Substitutions in a nanobody against a Microbacterium DUF6907 protein

The starting design was a 126-residue nanobody, modelled mainly with its CDR3 loop against the target, a DUF6907 domain-containing protein from an unclassified Microbacterium. Every statement about binding here comes from predicted structures, with nothing measured.

Target: MTLTNGRIDAPCPVWCTGDHDASKDRRLTHRSNPAAVAAVERRGRLEDGPSIAVTVDLIVGLEQSHSELWVWLGPEDDASRGMAISFESAQRLSRALAQTLESAQQS

Starting nanobody: QVQLVESGGGLVQAGDSLRLSCAASGRTSSTDSMGWFRQALGKEREFVAVIKLSSGKTYYTDSVKGRFTISRDNAKNTVYLQMNSLKPEDTAVYYCARGIFLIQGGKPVDYFTIYWGQGTQVTVSS

A model of the two together, with the target as the first chain:
């Protein structure tokens, strides 16, 4: 494979929103419409007294660059607490979450 | 679908003030933010200011803190950018934007889905 012009010419995946004009980085990447999950987050440590519960939007979206597919997830108001994980890891996380929630429901 | 219409751009002198408006129409979501970007000739489009529509929380890039103020009028579906103490380096096309914006260190750093206005020119002469 040759690096003739530094541009990826592959067509957008079906999930890509097509927003490629805002910057050079956007021309080389694909991103989905994200899911925005309204959540109640407990902040503070249990030993610090009454817990603080705050509303936060958790963002889950697809990113692809150089044919590498990632899932980004994290709070919208603090991206430093987010992460990009491989698609396969996201599948495992999804299953683990479902199993954990089922255990909490007891039978 | 969302349509964004900017207004208020123009030619001003250094030190002047200018107020940009962006009216949104069409389908809206309370989880969105609105904001302003700018693009100077030959440069990449950069964040200026963001407001989260549900809470009214605001975030600014460092170069405009203390000079620019973003605000909202939910009844009019409109967001404003008050630009004070304008400098020649503020010269750019200003774009209104709406979408999911990511914050880090109190500043807007990225976004996922976004809708753009067509842009309004702001020119600040010395």
């Amino acid at each position: 494979m040759t690096l003739t012009n530094g541009r990826i010419d592959a067509p957008c995946p079906v999930w890509c929103t097509g927003d490629h004009d805002a910057s050079k980085d956007r021309r080389l990447t694909h991103r989905s419409n994200p899911a925005a999950v309204a959540a109640v987050e407990r902040r503070g440590r249990l030993e610090d007294g009454p817990s603080i519960a705050v509303t936060v939007d958790l963002i889950v979206g697809l990113e692809q660059s150089h044919s590498e597919l990632w899932v980004w997830l994290g709070p919208e108001d603090d991206a430093s607490r987010g992460m990009a994980i491989s698609f396969e890891s996201a599948q495992r996380l999804s299953r683990a979450l479902a199993q954990t929630l089922e255990s909490a429901q007891q039978s | 679908q969302v349509q964004l219409v900017e207004s208020g751009g123009g030619l001003v002198q250094a030190g002047d003030s200018l107020r940009l408006s962006c009216a949104a129409s069409g389908r809206t979501s309370s989880t969105d933010s609105m904001g302003w970007f700018r693009q100077a000739l030959g440069k990449e489009r950069e964040f200026v200011a963001v407001i989260k529509l549900s809470s009214g929380k605001t975030y600014y890039t460092d170069s405009v803190k203390g000079r620019f103020t973003i605000s909202r009028d939910n009844a009019k579906n409109t967001v404003y950018l008050q630009m004070n103490s304008l400098k020649p380096e503020d010269t750019a096309v200003y774009y209104c934007a709406r979408g999911i914006f990511l914050i880090q260190g109190g500043k807007p750093v990225d976004y996922f889905t976004i809708y753009w206005g067509q842009g309004t020119q702001v020119t600040v002469s010395s």

Numbering is sequential along each chain rather than following an antibody scheme. The nanobody's Ile100, Leu102 and Phe112 covered a largely hydrophobic target patch comprising Pro34, Ile59, Gly61 and Trp72, and its Ile103 backbone paired with the target loop from Glu76 to Ala79. Salt bridges joined nanobody Lys52 to target Asp57 and Glu76, and nanobody Asp110 to target Arg26 and Arg31. All substitutions below were in the nanobody, each candidate being built on the running best and compared with it.

1. Thr31→Ser in CDR1 and Leu102→Phe in CDR3 scored far below the starting design. Thr31 had rested on target Ala36 and Leu102 on target Trp72, but the candidate had no reliable pose. Serine drops a methyl group and phenylalanine adds a rigid ring, so either could have spoiled the fit.

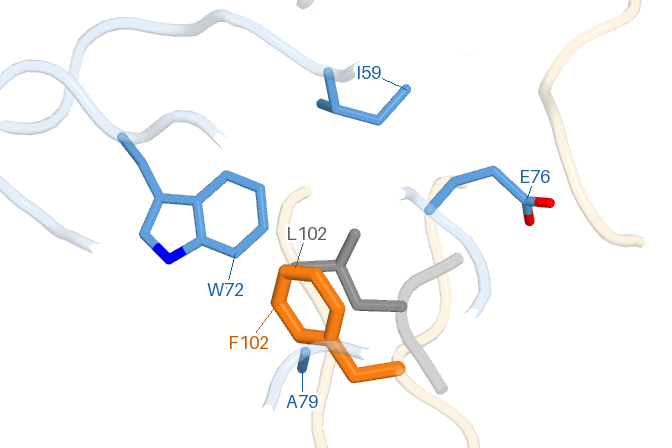
Leu102→Phe near target Ile59, Trp72, Glu76 and Ala79, with the old side chain gray, the new one orange and target residues blue. Each close-up shows one of several predicted models, with close polar atoms joined by dashes; only those that persist from model to model count as bonds in the text.

2. With Ile100→Leu and Tyr111→Arg, both in CDR3, the design underperformed in silico and could not be placed with confidence. Ile100 had lain against target Pro34 and Ile59, where leucine's different branching may fit less well. Tyr111 had leaned on target Arg26 and hydrogen-bonded through its backbone to that residue and Arg31.

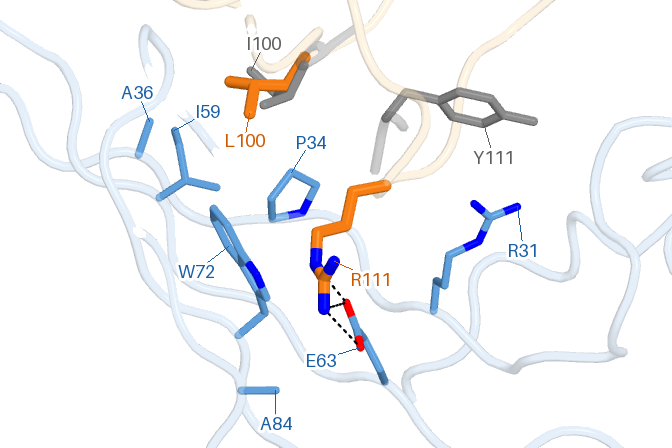
Tyr111→Arg and Ile100→Leu among target Arg31, Pro34, Ile59, Glu63 and Trp72.

3. Pairing Gln104→Val in CDR3 with Tyr111→Arg weakened the modelled interaction. Gln104 had touched target Ser80, a polar neighbour perhaps less suited to valine. With no dependable pose and a second substitution again present, the arginine's own effect stayed unknown.

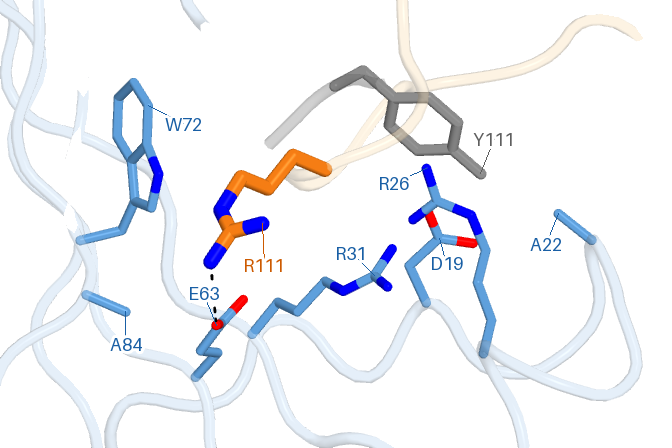
Tyr111→Arg near target Asp19, Arg26, Arg31 and Glu63.

4. Tyr59→Thr in CDR2 and Ile103→Asp in CDR3 were predicted to destabilize the complex greatly, and no clear pose emerged. Tyr59 had only grazed target Asp77, whereas Ile103 had lain against it while making backbone hydrogen bonds to target Glu76, Asp78 and Ala79. That acidic loop would plausibly repel another carboxylate.

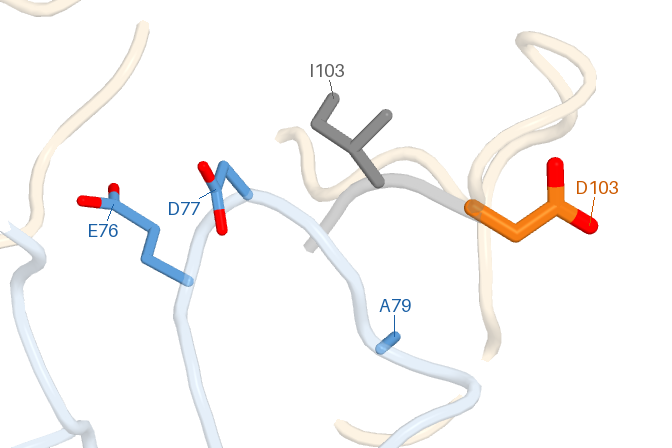
Ile103→Asp beside target Glu76, Asp77 and Ala79.

5. Thr31→Gly with Phe112→Trp in CDR3 outperformed the starting design in silico and became the running best. Gly31 gave up the steady contact with target Ala36. Trp112 kept phenylalanine's contacts with target Arg31, Pro34, Gly61 and Trp72, traded Ile59 for Glu63, and hydrogen-bonded to the target's Ser32 backbone. Its larger ring and NH donor could explain the gain, though glycine may have contributed.

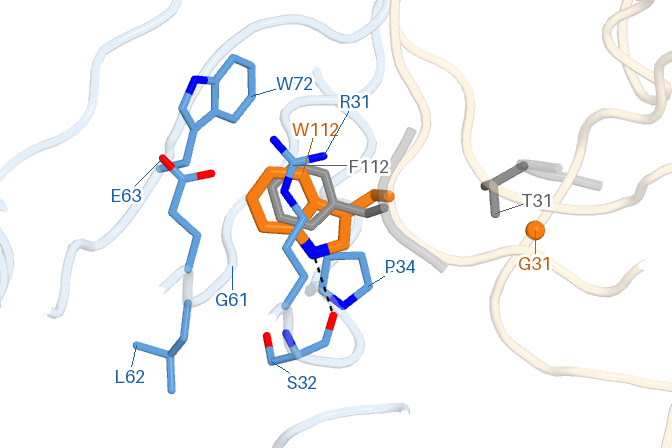
Phe112→Trp and Thr31→Gly, shown with target Arg31, Ser32, Pro34, Glu63 and Trp72.

6. The modelled interaction became much weaker with Leu102→Ser and Tyr111→Gly, leaving the pose unresolved. In the running best, Leu102 had nestled against target Trp72, Glu76 and Ala79, and Tyr111 against target Ala22 and Arg26. Both substitutions removed packing surface, and glycine may also have loosened the loop.

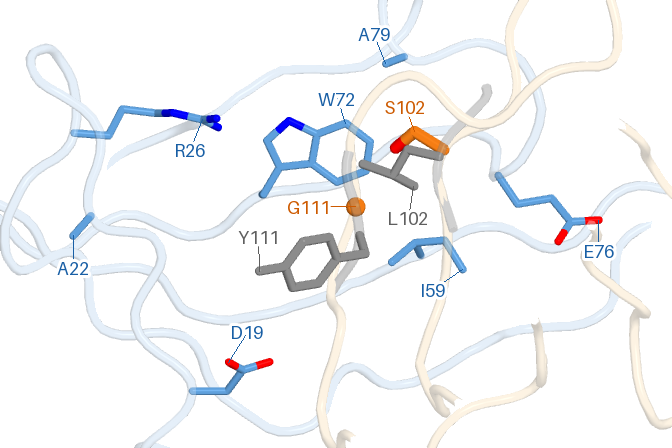
Tyr111→Gly and Leu102→Ser with target Ala22, Arg26, Trp72, Glu76 and Ala79.

7. Asp110→Met in CDR3 plus Tyr111→Pro scored far below the running best. No trustworthy pose was found, but methionine cannot replace aspartate's salt bridges to target Arg26 and Arg31. Proline restricts the backbone and lacks an amide hydrogen, which may have disrupted position 111's backbone bonds to those arginines.

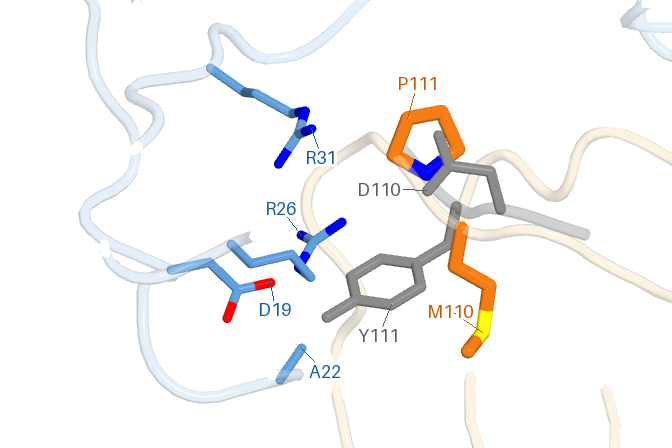
Tyr111→Pro and Asp110→Met near target Asp19, Ala22, Arg26 and Arg31.

8. Combining Ile100→Leu with Ile103→Arg was predicted to destabilize the complex severely. Arginine might seem a natural partner for the target's acidic Glu76–Asp78 stretch, yet the candidate found no convincing pose. Any benefit could have been masked by Leu100 fitting poorly against target Pro34 and Ile59.

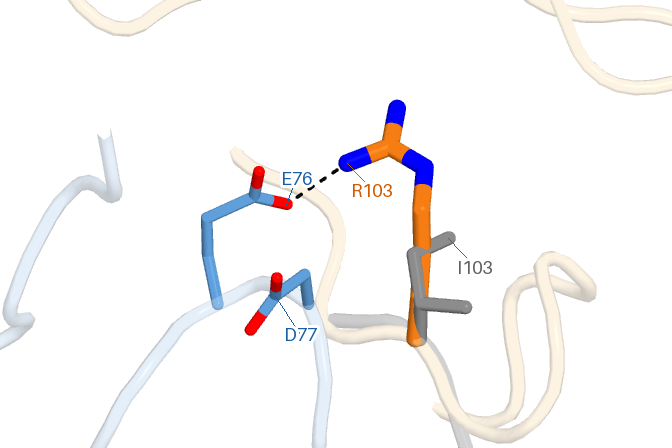
Ile103→Arg beside target Glu76 and Asp77.

9. Gln104→Leu and Trp112→Tyr underperformed by a wide margin in silico, with the placement left uncertain. Leucine removed the polar group beside target Ser80. Tyrosine's hydroxyl might sit badly in tryptophan's site by target Pro34 and Trp72; ring size alone was an unlikely explanation, since phenylalanine had fitted there.

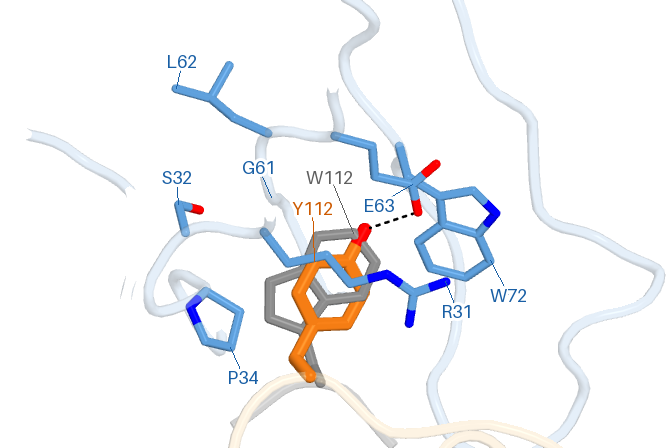
Trp112→Tyr among target Arg31, Ser32, Pro34, Glu63 and Trp72.

10. Asp110→Asn with Tyr111→Glu gave a weaker modelled interaction. Asn110 lost the salt bridges and made no steady contact, while Glu111 merely brushed target Arg26 and Arg31, so shifting the negative charge along by one residue apparently did not replace it. Trp112 also lost its bond to target Ser32, although it reached target Leu62 and Leu102 reached target Ile59.

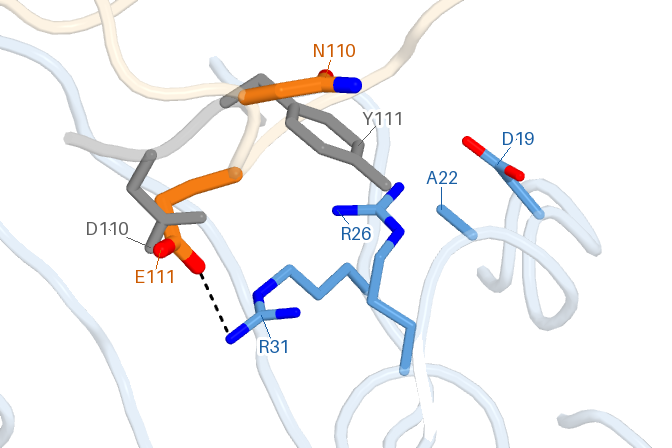
Tyr111→Glu and Asp110→Asn near target Arg26 and Arg31.

11. Ile100→Val and Phe101→Glu, adjacent in CDR3, scored far below the running best and yielded no reliable pose. Valine offered less surface to target Pro34 and Ile59. Phe101 had only skimmed target Glu76, but glutamate there could have introduced repulsion.

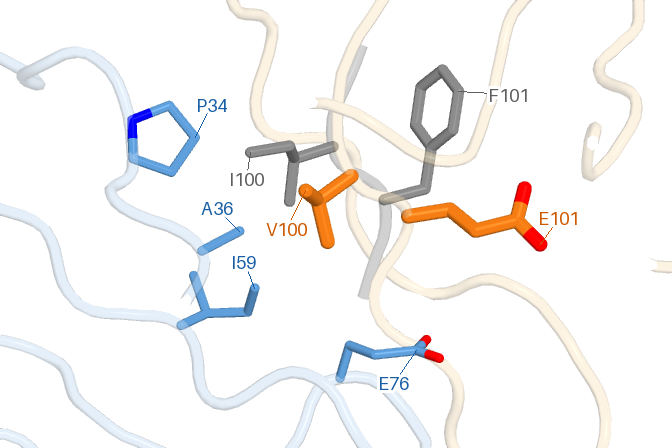
Ile100→Val and Phe101→Glu with target Pro34, Ala36, Ile59 and Glu76.

12. Lys52→Asp in CDR2 with Ile103→Val was predicted to destabilize the complex. Val103 preserved all of isoleucine's contacts, whereas Asp52 replaced the salt bridges to target Asp57 and Glu76 with like charges at close range, making it the likelier cause. Tyr111 also stopped packing against target Arg26, and Trp112 traded target Ser32 for Leu62.

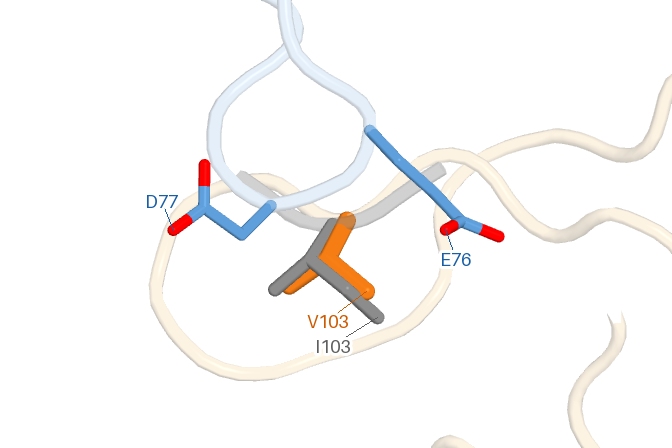
Ile103→Val beside target Glu76 and Asp77.

13. Tyr111→Phe and Thr113→Gln in CDR3 strengthened the modelled interaction, and both were carried forward. Phe111 kept only the backbone bond to target Arg31. Thr113 had hydrogen-bonded to target Asn33; the longer Gln113 instead bonded to and lay against target Thr17, while Ile114 gained a backbone bond to target Asp19. Trp112 exchanged target Ser32 and Glu63 for Leu62, and Leu102 added target Ile59. These new contacts may have outweighed the losses.

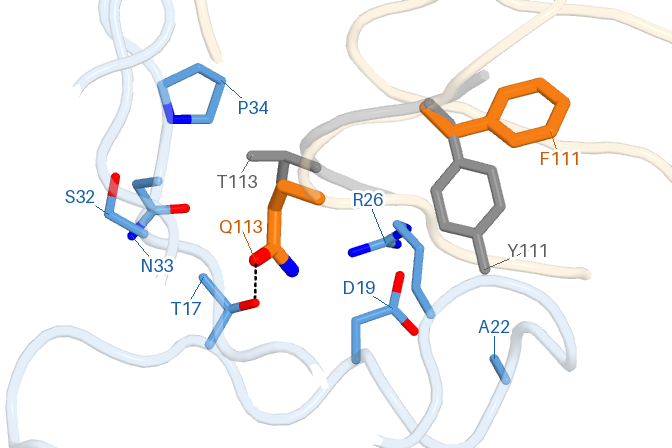
Tyr111→Phe and Thr113→Gln near target Thr17, Asp19, Arg26 and Asn33.

14. Val109→Thr and Asp110→Tyr, both in CDR3, underperformed heavily in silico, without a settled pose. Val109 had hardly contacted target Ala79, whereas Asp110 had held a salt bridge to target Arg31. Swapping that charge for a bulky neutral ring seemed the more probable problem.

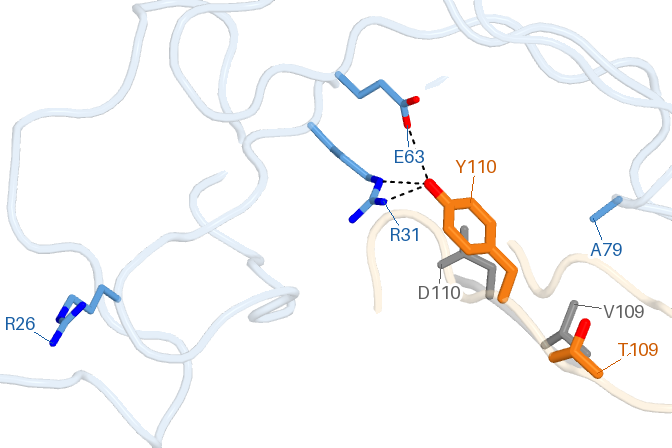
Asp110→Tyr and Val109→Thr with target Arg26, Arg31, Glu63 and Ala79.

15. Gly31→Thr with Ile114→Thr in CDR3 scored far below the running best. Thr31 restored packing on target Ala36, Thr114 kept the backbone bond to target Asp19, and Leu102 gained target Ala79. However, Phe111 lost its bond to target Arg31 and Gln113 left target Thr17, suggesting a costly shift in CDR3.

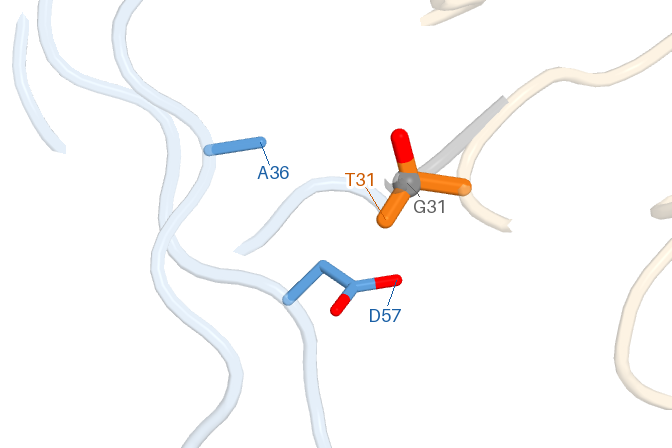
Gly31→Thr near target Ala36 and Asp57.

16. Gly31→Lys and Leu102→Ala made the modelled interaction far weaker, and the pose was uncertain. Gly31 had sat at the fringe of target Ala36 and Asp57, where lysine might form a salt bridge or simply crowd the site. Alanine probably could not fill leucine's space against target Ile59, Trp72 and Glu76.

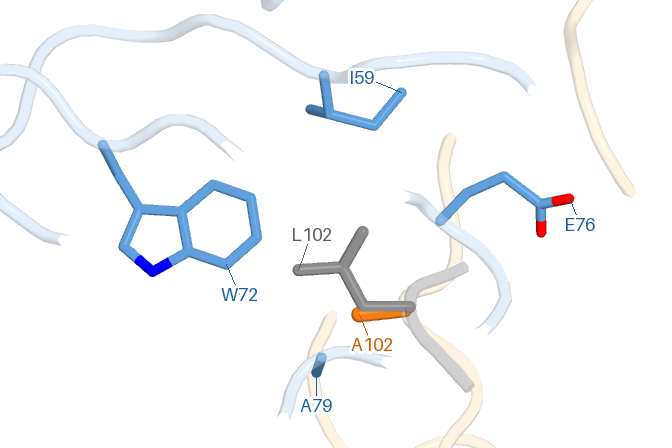
Leu102→Ala laid onto the earlier design's pose, with target Ile59, Trp72, Glu76 and Ala79.

17. Ile103→Trp with Phe111→Arg was predicted to stabilize the complex, giving a new running best. Trp103 retained the backbone pairing and the packing on target Asp77. Arg111 formed a salt bridge with target Glu63, moved its backbone bond to target Arg26, and lay against target Trp72 and Arg31 despite the latter's like charge. Trp112 gained target Arg26 and Ile59 but left Leu62, Gln113 moved its packing to target Asp19, and Asp110 lost its bridge to target Arg31. Arg111 had also appeared in candidates 2 and 3, so any benefit may depend on the accompanying residues.

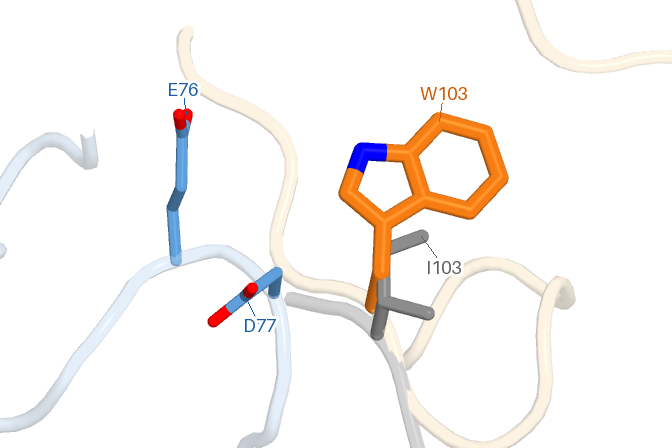
Ile103→Trp beside target Glu76 and Asp77.

18. Gly31→Asp and Val109→Ala scored far below the running best. Asp31 touched target Ala36 but brought a like charge near target Asp57, while Ala109 remained as marginal as valine. Arg111 lost its salt bridge to target Glu63, and Asp110 regained one to target Arg31. Repulsion at position 31 and the lost bridge were plausible causes.

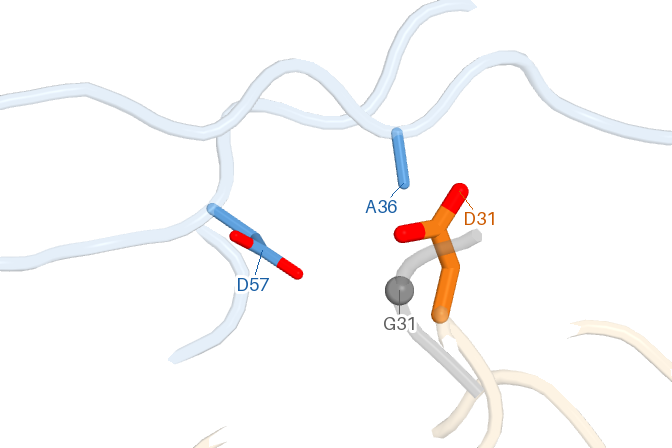
Gly31→Asp near target Ala36 and Asp57.

Candidate 17 was the overall best, carrying Thr31→Gly, Ile103→Trp, Tyr111→Arg, Phe112→Trp and Thr113→Gln. It scored far above the starting design, with a moderately confident predicted interface.

Final nanobody: QVQLVESGGGLVQAGDSLRLSCAASGRTSSGDSMGWFRQALGKEREFVAVIKLSSGKTYYTDSVKGRFTISRDNAKNTVYLQMNSLKPEDTAVYYCARGIFLWQGGKPVDRWQIYWGQGTQVTVSS

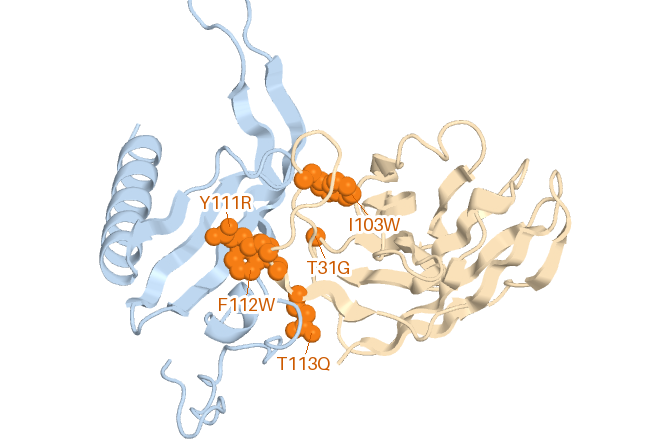
The final complex, with the target pale blue, the nanobody pale orange and side chains differing from the start as orange spheres.

Because substitutions always came in pairs, the preference at any single position is an inference. The predictions favored a hydrophobic centre, with nanobody Ile100, Leu102 and Trp112 covering target Pro34, Ile59 and Trp72. Every candidate that replaced Ile100 or Leu102, even conservatively, scored lower. Nanobody position 103 gripped the target's Glu76–Ala79 loop through its backbone, a pairing kept by isoleucine, valine and tryptophan.

Around that centre, the predictions favored complementary charges and hydrogen bonds: nanobody Lys52 facing target Asp57 and Glu76, Asp110 facing target Arg26, Arg111 reaching target Glu63 in the final context, and Gln113 bonding to target Thr17. Glycine was the choice at nanobody position 31. The changes to avoid, by these predictions, were acidic side chains at nanobody positions 31, 52, 101 and 103, loss of the charge at 110, and smaller side chains in the hydrophobic centre.